Mutating a nanobody against a Weissella CSD protein

The starting design is a nanobody set against a cold shock domain (CSD) protein from Weissella. All structures and binding outcomes described here come from computation, not from measurement.

Target sequence: MEKIKGEVKTWNDQQGFGYISSLGEDDVFVHFSAIQAYEKNLTVGEEVQLVVVPGVRGPQAALVEKMRHENEGK

Starting nanobody sequence: QVQLVESGGRLVQTGGSLRLSCAASGDDLSSYAMGWFRQAPGKEREFVAAIFWASGSAYYADSVAGRFTISRDNAKNTVALQMNSLKPEDTAIYYCAAKNVGSPYPSPPYWGQGTQVTVSS

In silico complex, binder last:
């Protein structure tokens, strides 16, 4: 499975789910359990790396990693 | 509403280089991802490369990683695809695409008309 990059489009903090948008895919459902970080939340507008898998309700995110930009400052 | 116009497709030899350009108009691009797809005869359209407009962060299909580079020009509202080390397998119609990745609503991509790239042996 290919890893792609996406941008967090929506995030419901109370229920722990949202959608990730990417040019190469339809919008991808993300559940907090797929987030590969200590904090199981996302911020709208945040860039993430993910794998897209088939889900019961359409494409679903797996192995979601929060992106660390190579050049933060400028 | 976004309109996309591709240019730069032509015939090149194996091992050659080519640069495609796509001009975007009709909306502010700051919440968009833009990029390229291609379709070879008898095959389905496939993803090639994309760039997030605001950050400049890019990602690529495995088949082109390391050979192609996508970039954007904020002043001209254009994206470019630099294609190096071209192979006959890269022969296809290349389509520019743009998607509003920051919209809270479903946002299908906009498509350009396509530009033909042919790589000869």
């Amino acid at each position: 499975m290919e890893k792609i990059k996406g941008e967090v489009k929506t995030w419901n903090d109370q229920q722990g789910f949202g959608y990730i948008s990417s040019l190469g895919e339809d919008d991808v459902f993300v559940h907090f359990s797929a987030i590969q970080a200590y904090e199981k939340n996302l911020t709208v507008g945040e860039e993430v790396q993910l794998v897209v898998v088939p889900g019961v309700r359409g494409p679903q995110a797996a192995l979601v990693e929060k992106m660390r930009h190579e050049n933060e400052g400028k | 509403q976004v309109q996309l116009v591709e240019s730069g497709g032509r015939l090149v030899q194996t091992g050659g280089s080519l640069r495609l350009s796509c001009a975007a108009s009709g909306d502010d691009l700051s919440s968009y991802a833009m990029g390229w797809f291609r379709q070879a005869p008898g095959k389905e359209r496939e993803f090639v490369a994309a760039i997030f407009w605001a950050s400049g962060s890019a990602y690529y299909a495995d088949s082109v990683a390391g050979r192609f580079t996508i970039s954007r020009d904020n002043a001209k509202n254009t994206v470019a695809l630099q294609m190096n080390s071209l192979k006959p397998e890269d022969t296809a119609i290349y389509y520019c695409a743009a998607k509003n990745v920051g919209s809270p609503y479903p946002s299908p991509p906009y498509w350009g008309q396509g530009t033909q790239v042919t790589v000869s042996s």

Residues are numbered sequentially along each chain, not by an antibody scheme. The nanobody's CDR2 lies against the target strands carrying K5 and E47, with F52 resting on both residues and on G6. Nanobody S55 hydrogen-bonds to target E47, S57 to K5, and Y59 to S22 and the backbone of L23. Framework residues F37 and F47 meet the target loop at L23 and G24. From CDR3, K99 reaches that same loop and its D27, V101 lies against target E7, S21 and S22, and Y105 touches target K9. Every mutation below is in the nanobody, and each variant is made from, and compared with, the best design so far.

1. What happens when S57R in CDR2 is combined with Y105N in CDR3? The predicted effect is negative. Originally, S57 hydrogen-bonds to target K5 and the backbone of Y105 to target K9, but the variant cannot be placed on the target with confidence. Arginine brings a long, positive side chain beside a lysine, which may be unfavorable, though the two mutations are not tested separately. The starting design stays.

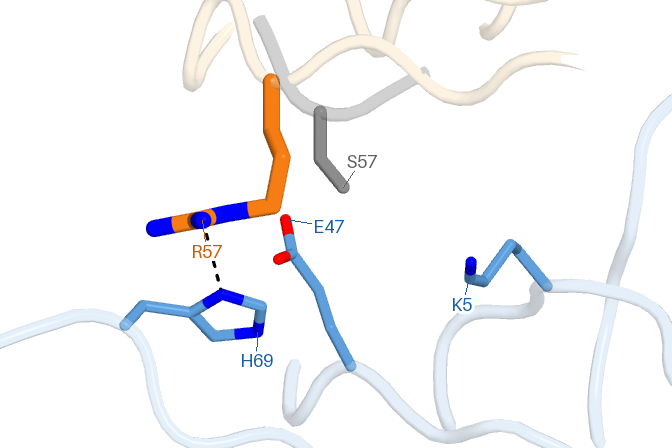
Close-up of S57R near target K5, E47 and H69, with the old side chain in gray, the new one in orange and target residues in blue. Each close-up shows one of several predicted models, with close polar atoms joined by dashes; some don't hold up in repeat predictions, and the text doesn't count them.

2. How do F52W in CDR2 and A98P in CDR3 fare together? They are predicted to destabilize the complex greatly, and no reliable binding position emerges. F52 normally rests against target K5, G6 and E47, while A98 only grazes target L23. The larger tryptophan may not fit, or proline may distort the base of CDR3 just before K99. Neither mutation is kept.

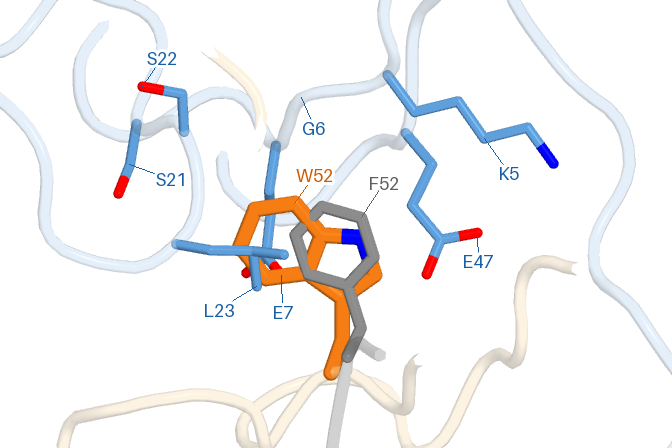
Close-up of F52W with target K5, G6, E7, S21, S22, L23 and E47.

3. What does Y105G do in CDR3? By the model, this variant is more likely to bind, and it becomes the best design so far. The hydrogen bond to target K9 comes from the backbone, so glycine makes it just as tyrosine does. The ring appears dispensable, although the unchanged contact does not explain the gain.

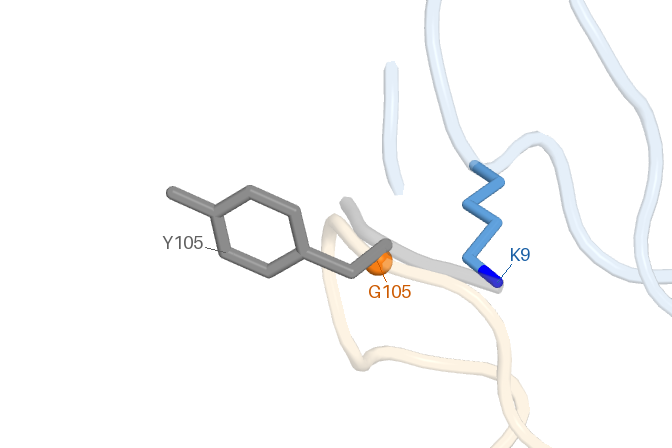
Close-up of Y105G with target K9.

4. What follows from A98F, at the base of CDR3? The predicted effect is strongly negative. Alanine makes only glancing contact with target L23, and with phenylalanine the model cannot settle on an arrangement of the two proteins. So faint a contact says little about why. The ring may sit poorly in the loop as it stands, and the design keeps A98.

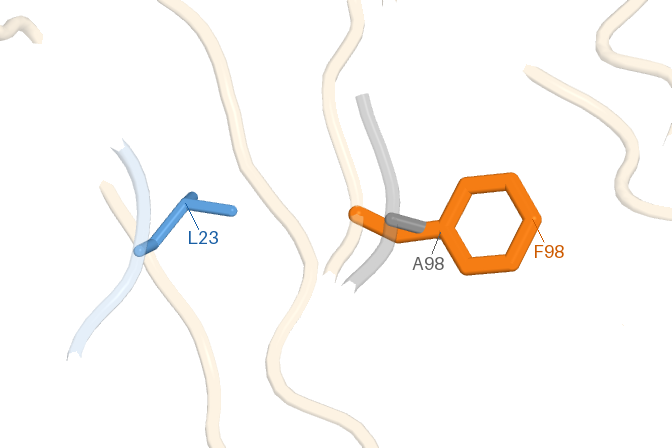
Close-up of A98F with target L23.

5. What about exchanging the adjacent CDR3 prolines, with P108T and P109N? The pair is predicted to stabilize the complex and is carried forward. Neither proline has a lasting target contact, nor does T108. N109, however, lies against target G24 and hydrogen-bonds to the backbone of G24 and E25. An asparagine amide can donate hydrogen bonds to an exposed loop backbone, which proline cannot, though either mutation could contribute. Elsewhere, nanobody A97 takes over from A50 against target L23, W111 meets G24, and K99 gains a bond to S21, while S57 and A58 lose their bonds to K5.

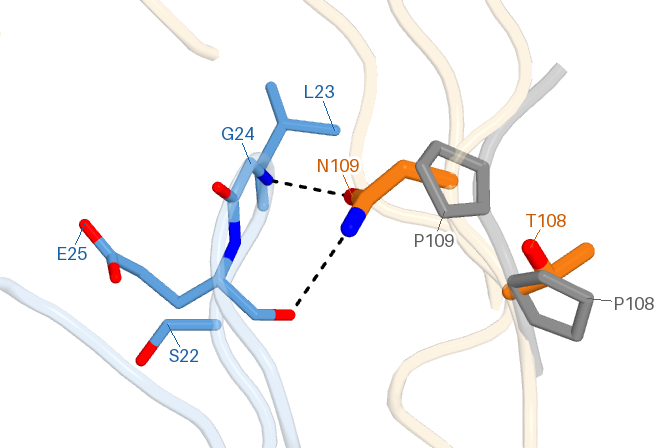
Close-up of P109N and P108T with target S22, L23, G24 and E25.

6. How does A98F do on this background, together with G105E? The predicted effect is positive, and both mutations join the best design so far. F98 only grazes target L23, and E105 keeps the backbone bond to target K9. The contacts change elsewhere: nanobody F52 and W53 now engage target E7, while S57 loses a bond to E47 and V101 leaves S22. Since A98F alone does badly in variant 4, its effect seems to depend on its surroundings. The removal of the prolines may accommodate it, or glutamate near the positive K9 may compensate, though no salt bridge appears.

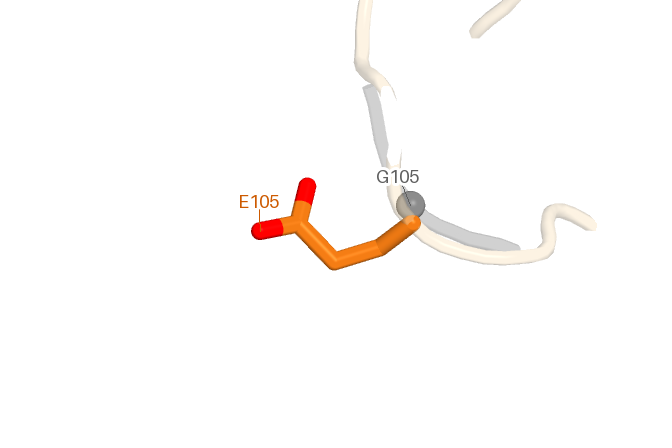
Close-up of G105E, with no target residue near enough to be drawn.

7. What is the effect of Y59F in CDR2? This variant is less likely to bind, by the model. Both rings lie against target K5, and Y59 no longer shows its starting hydrogen bonds, so the direct contacts do not explain the cost of removing the hydroxyl. Nanobody W53 loosens against target E7 and K99 loses its bond to S21, suggesting a small shift in fit. Y59 stays.

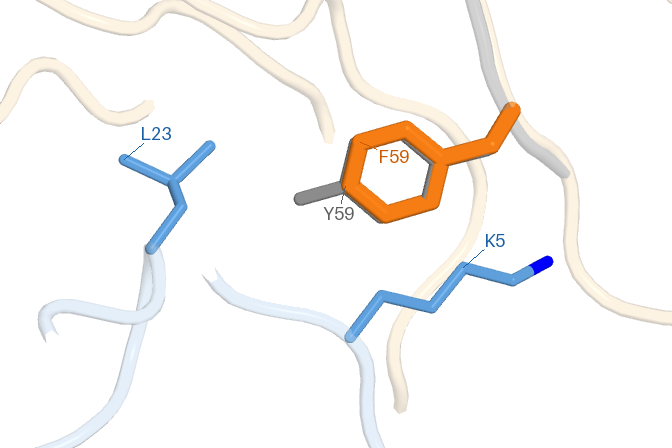
Close-up of Y59F with target K5 and L23.

8. What comes of G35W in CDR1 with S55R in CDR2? A large destabilization of the complex is predicted. W35 presses against target L23, which glycine hardly reaches, but nanobody F37, A97 and K99 all lose their hold on that leucine. R55 trades the serine's hydrogen bond to target E47 for contact with E46 and E47, and comes near the like charge of target R68. Nanobody F52, W53 and S57 pick up contacts, but crowding at L23, repulsion at R68, or both seem to outweigh them. The pair is dropped.

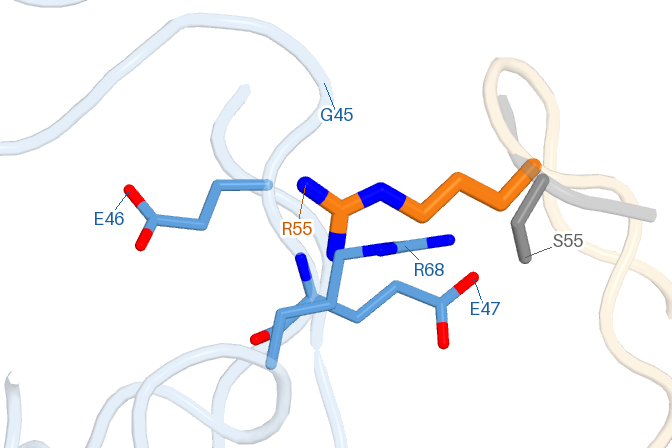
Close-up of S55R with target G45, E46, E47 and R68.

9. How does CDR2 respond to F52Y and S55L? The predicted effect is negative, so neither is retained. Y52 hydrogen-bonds to the backbone of target K5 and L23, and its ring contacts move from K5, E7 and E47 to G6, E7 and S22. L55 touches target E47 but has no hydroxyl to bond with it, and nanobody S57 and Y59 bond there instead. Meanwhile, W53 lets go of target E7 and K99 of S21. The new hydrogen bonds apparently do not repay those displaced.

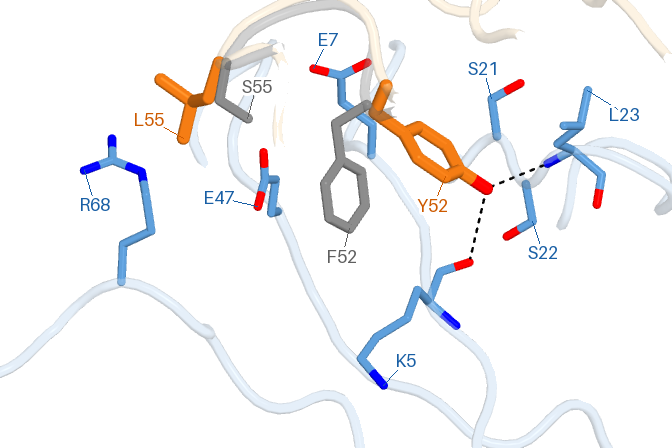
Close-up of F52Y and S55L with target K5, E7, S21, S22, L23, E47 and R68.

10. What happens with V101A and N109D, both in CDR3? The model finds binding far less likely and gives no trustworthy placement. Alanine offers less surface than valine to target E7 and S21. Aspartate resembles asparagine in shape, but its side chain cannot donate hydrogen bonds to the backbone of target G24 and E25, and it brings negative charge to an acidic loop. Either could be responsible, and both are discarded.

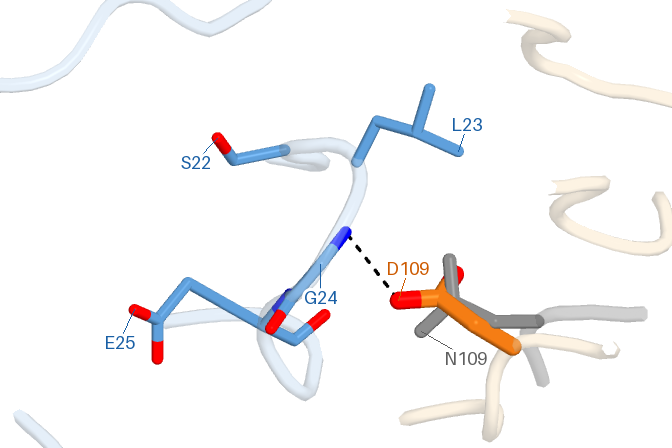
Close-up of N109D with target S22, L23, G24 and E25.

11. What about A54G in CDR2 alongside K99E in CDR3? They are predicted to destabilize the complex severely, leaving its geometry uncertain. A54 touches target G45 and bonds through its backbone to E7. K99 forms a salt bridge with target D27, lies against L23, and hydrogen-bonds to S21 and the backbone of S22 and E25. Reversing its charge beside target E25, D26 and D27 is the likelier cause, although glycine could also loosen CDR2. The best design so far is unchanged.

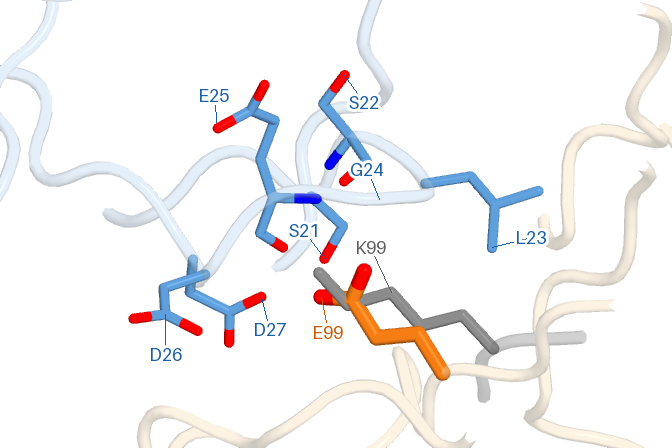
Close-up of K99E with target S21, S22, L23, G24, E25, D26 and D27.

12. How do the CDR2 neighbors W53R and A54S fare? The predicted effect is positive, and both are carried forward. R53 keeps the backbone bond to target E7 but gives up the tryptophan's close fit against it. S54 retains the alanine's contacts and adds hydrogen bonds to target E7, E47 and the backbone of G45. Nanobody S55 gains a backbone bond to E47, while K99 loses S21 and V101 loses E7. A small hydroxyl suits the space between the glutamates, and a positive arginine may suit the acidic surroundings, but their shares cannot be separated.

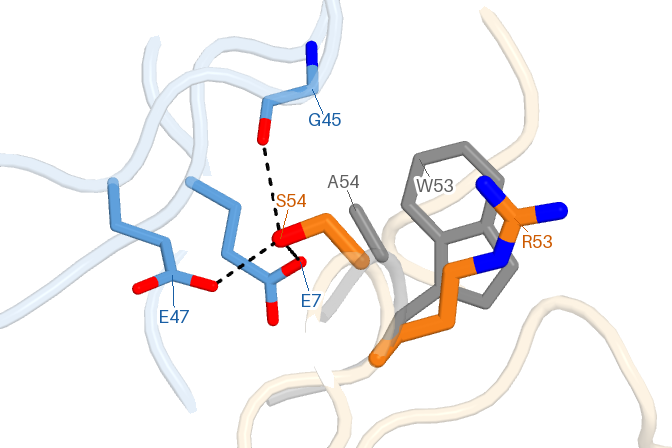
Close-up of A54S and W53R with target E7, G45 and E47.

13. What does K99Y do by itself? By the model, it makes binding much less likely, with no dependable arrangement of the complex. Tyrosine cannot form the salt bridge to target D27, and its rigid ring is unlikely to reproduce the lysine's reach past L23 to the backbone of S22 and E25. Together with variant 11, this suggests that the site needs a long, positive side chain. K99 stays.

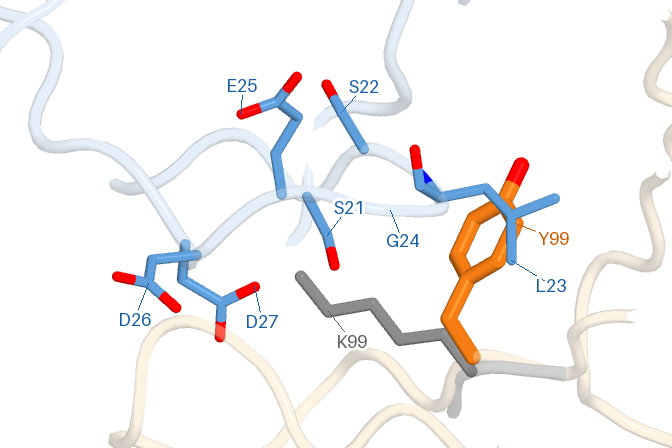
Close-up of K99Y, laid onto the earlier design's pose, with target S21, S22, L23, G24, E25, D26 and D27.

14. What results from G35F in CDR1 together with Y59F in CDR2? The predicted effect is strongly negative, and the model is unsure where the nanobody sits. Before the change, G35 just brushes target L23 and Y59 rests against target K5. Y59F alone has a milder cost in variant 7, on an earlier background, and variant 8 also puts a ring at position 35. Crowding around L23 is therefore a plausible cause. Neither mutation is adopted.

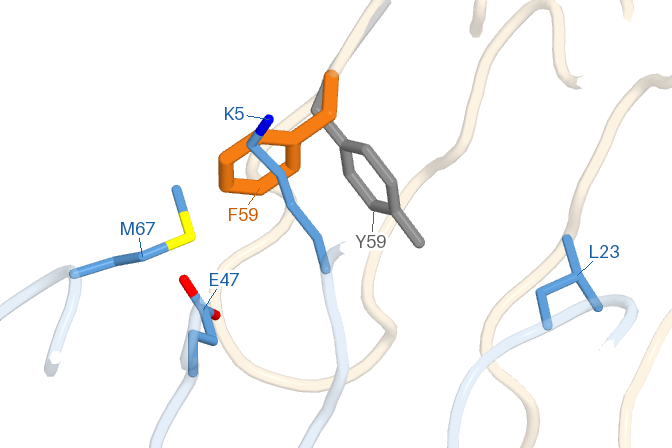
Close-up of Y59F, laid onto the earlier design's pose, with target K5, L23, E47 and M67.

15. What about S55T in CDR2 with F98K in CDR3? The pair is predicted to destabilize the complex and is set aside. T55 keeps a side-chain hydrogen bond to target E47 and fits against it, but the serine's backbone bond is gone. K98 only skims target L23, as F98 does, and nanobody F52 gains contact with target G6. The threonine's extra methyl may nudge the CDR2 turn, or lysine may support CDR3 less well.

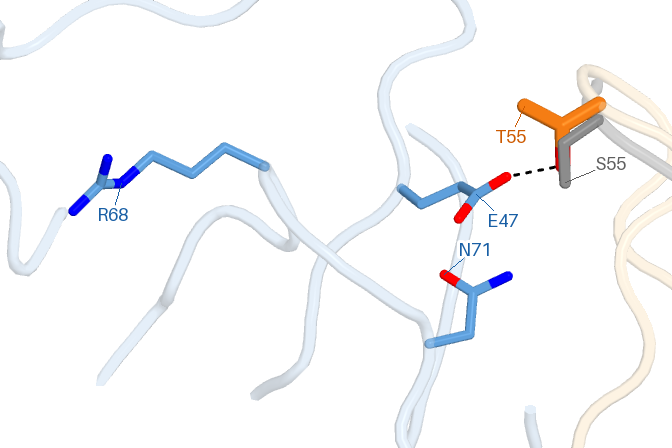
Close-up of S55T with target E47, R68 and N71.

16. How does F52Q in CDR2 fare? The variant is less likely to bind, by the model. Phenylalanine spans target K5, E7, E47 and M67, whereas glutamine touches only E47. Nanobody R53 gains a salt bridge with target E7, but its backbone bond to E7 disappears, as does a bond from S54 to that residue. The ring seems both to cover the strands and to position the CDR2 turn, so F52 stays.

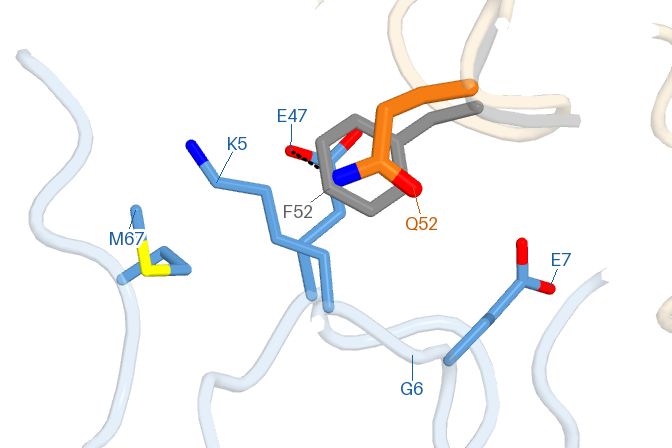
Close-up of F52Q with target K5, G6, E7, E47 and M67.

The best design overall is variant 12, which differs from the start by W53R, A54S, A98F, Y105E, P108T and P109N. It is predicted to bind far better than the starting design, and the model is confident in its interface.

Final nanobody sequence: QVQLVESGGRLVQTGGSLRLSCAASGDDLSSYAMGWFRQAPGKEREFVAAIFRSSGSAYYADSVAGRFTISRDNAKNTVALQMNSLKPEDTAIYYCAFKNVGSPEPSTNYWGQGTQVTVSS

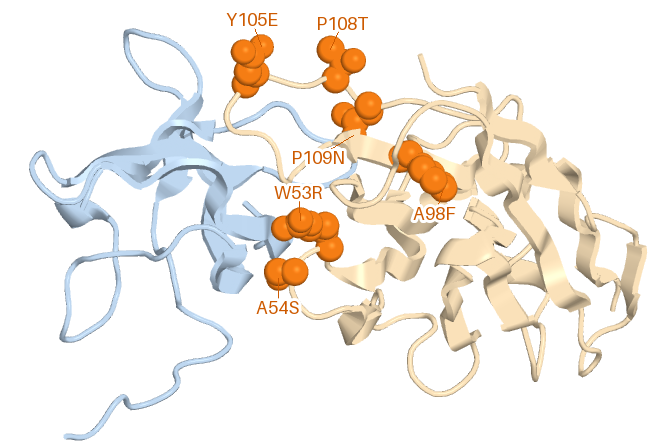
The whole final complex, with the target in pale blue, the nanobody in pale orange and the side chains that differ from the start as orange spheres.

Against the target's strands, the predictions favor phenylalanine at nanobody position 52, tyrosine at 59 beside target K5, and small hydroxyl side chains at 54 and 55 to bond with target E7, G45 and E47. At the target loop from S22 to D27, they favor lysine at 99 and a neutral hydrogen-bond donor such as asparagine at 109. Nanobody F37, A97 and W111 fit around target L23 and G24, and V101 covers S21. Positions 53 and 105 bond to target E7 and K9 through the backbone and accept quite different side chains, while phenylalanine at 98 depends on its context.

The predictions argue most directly against replacing K99, F52 or Y59. With less certainty, since these mutations come in pairs, they also disfavor large rings at 35, anything bigger than serine at 55, and negative charge facing the target's acidic loop.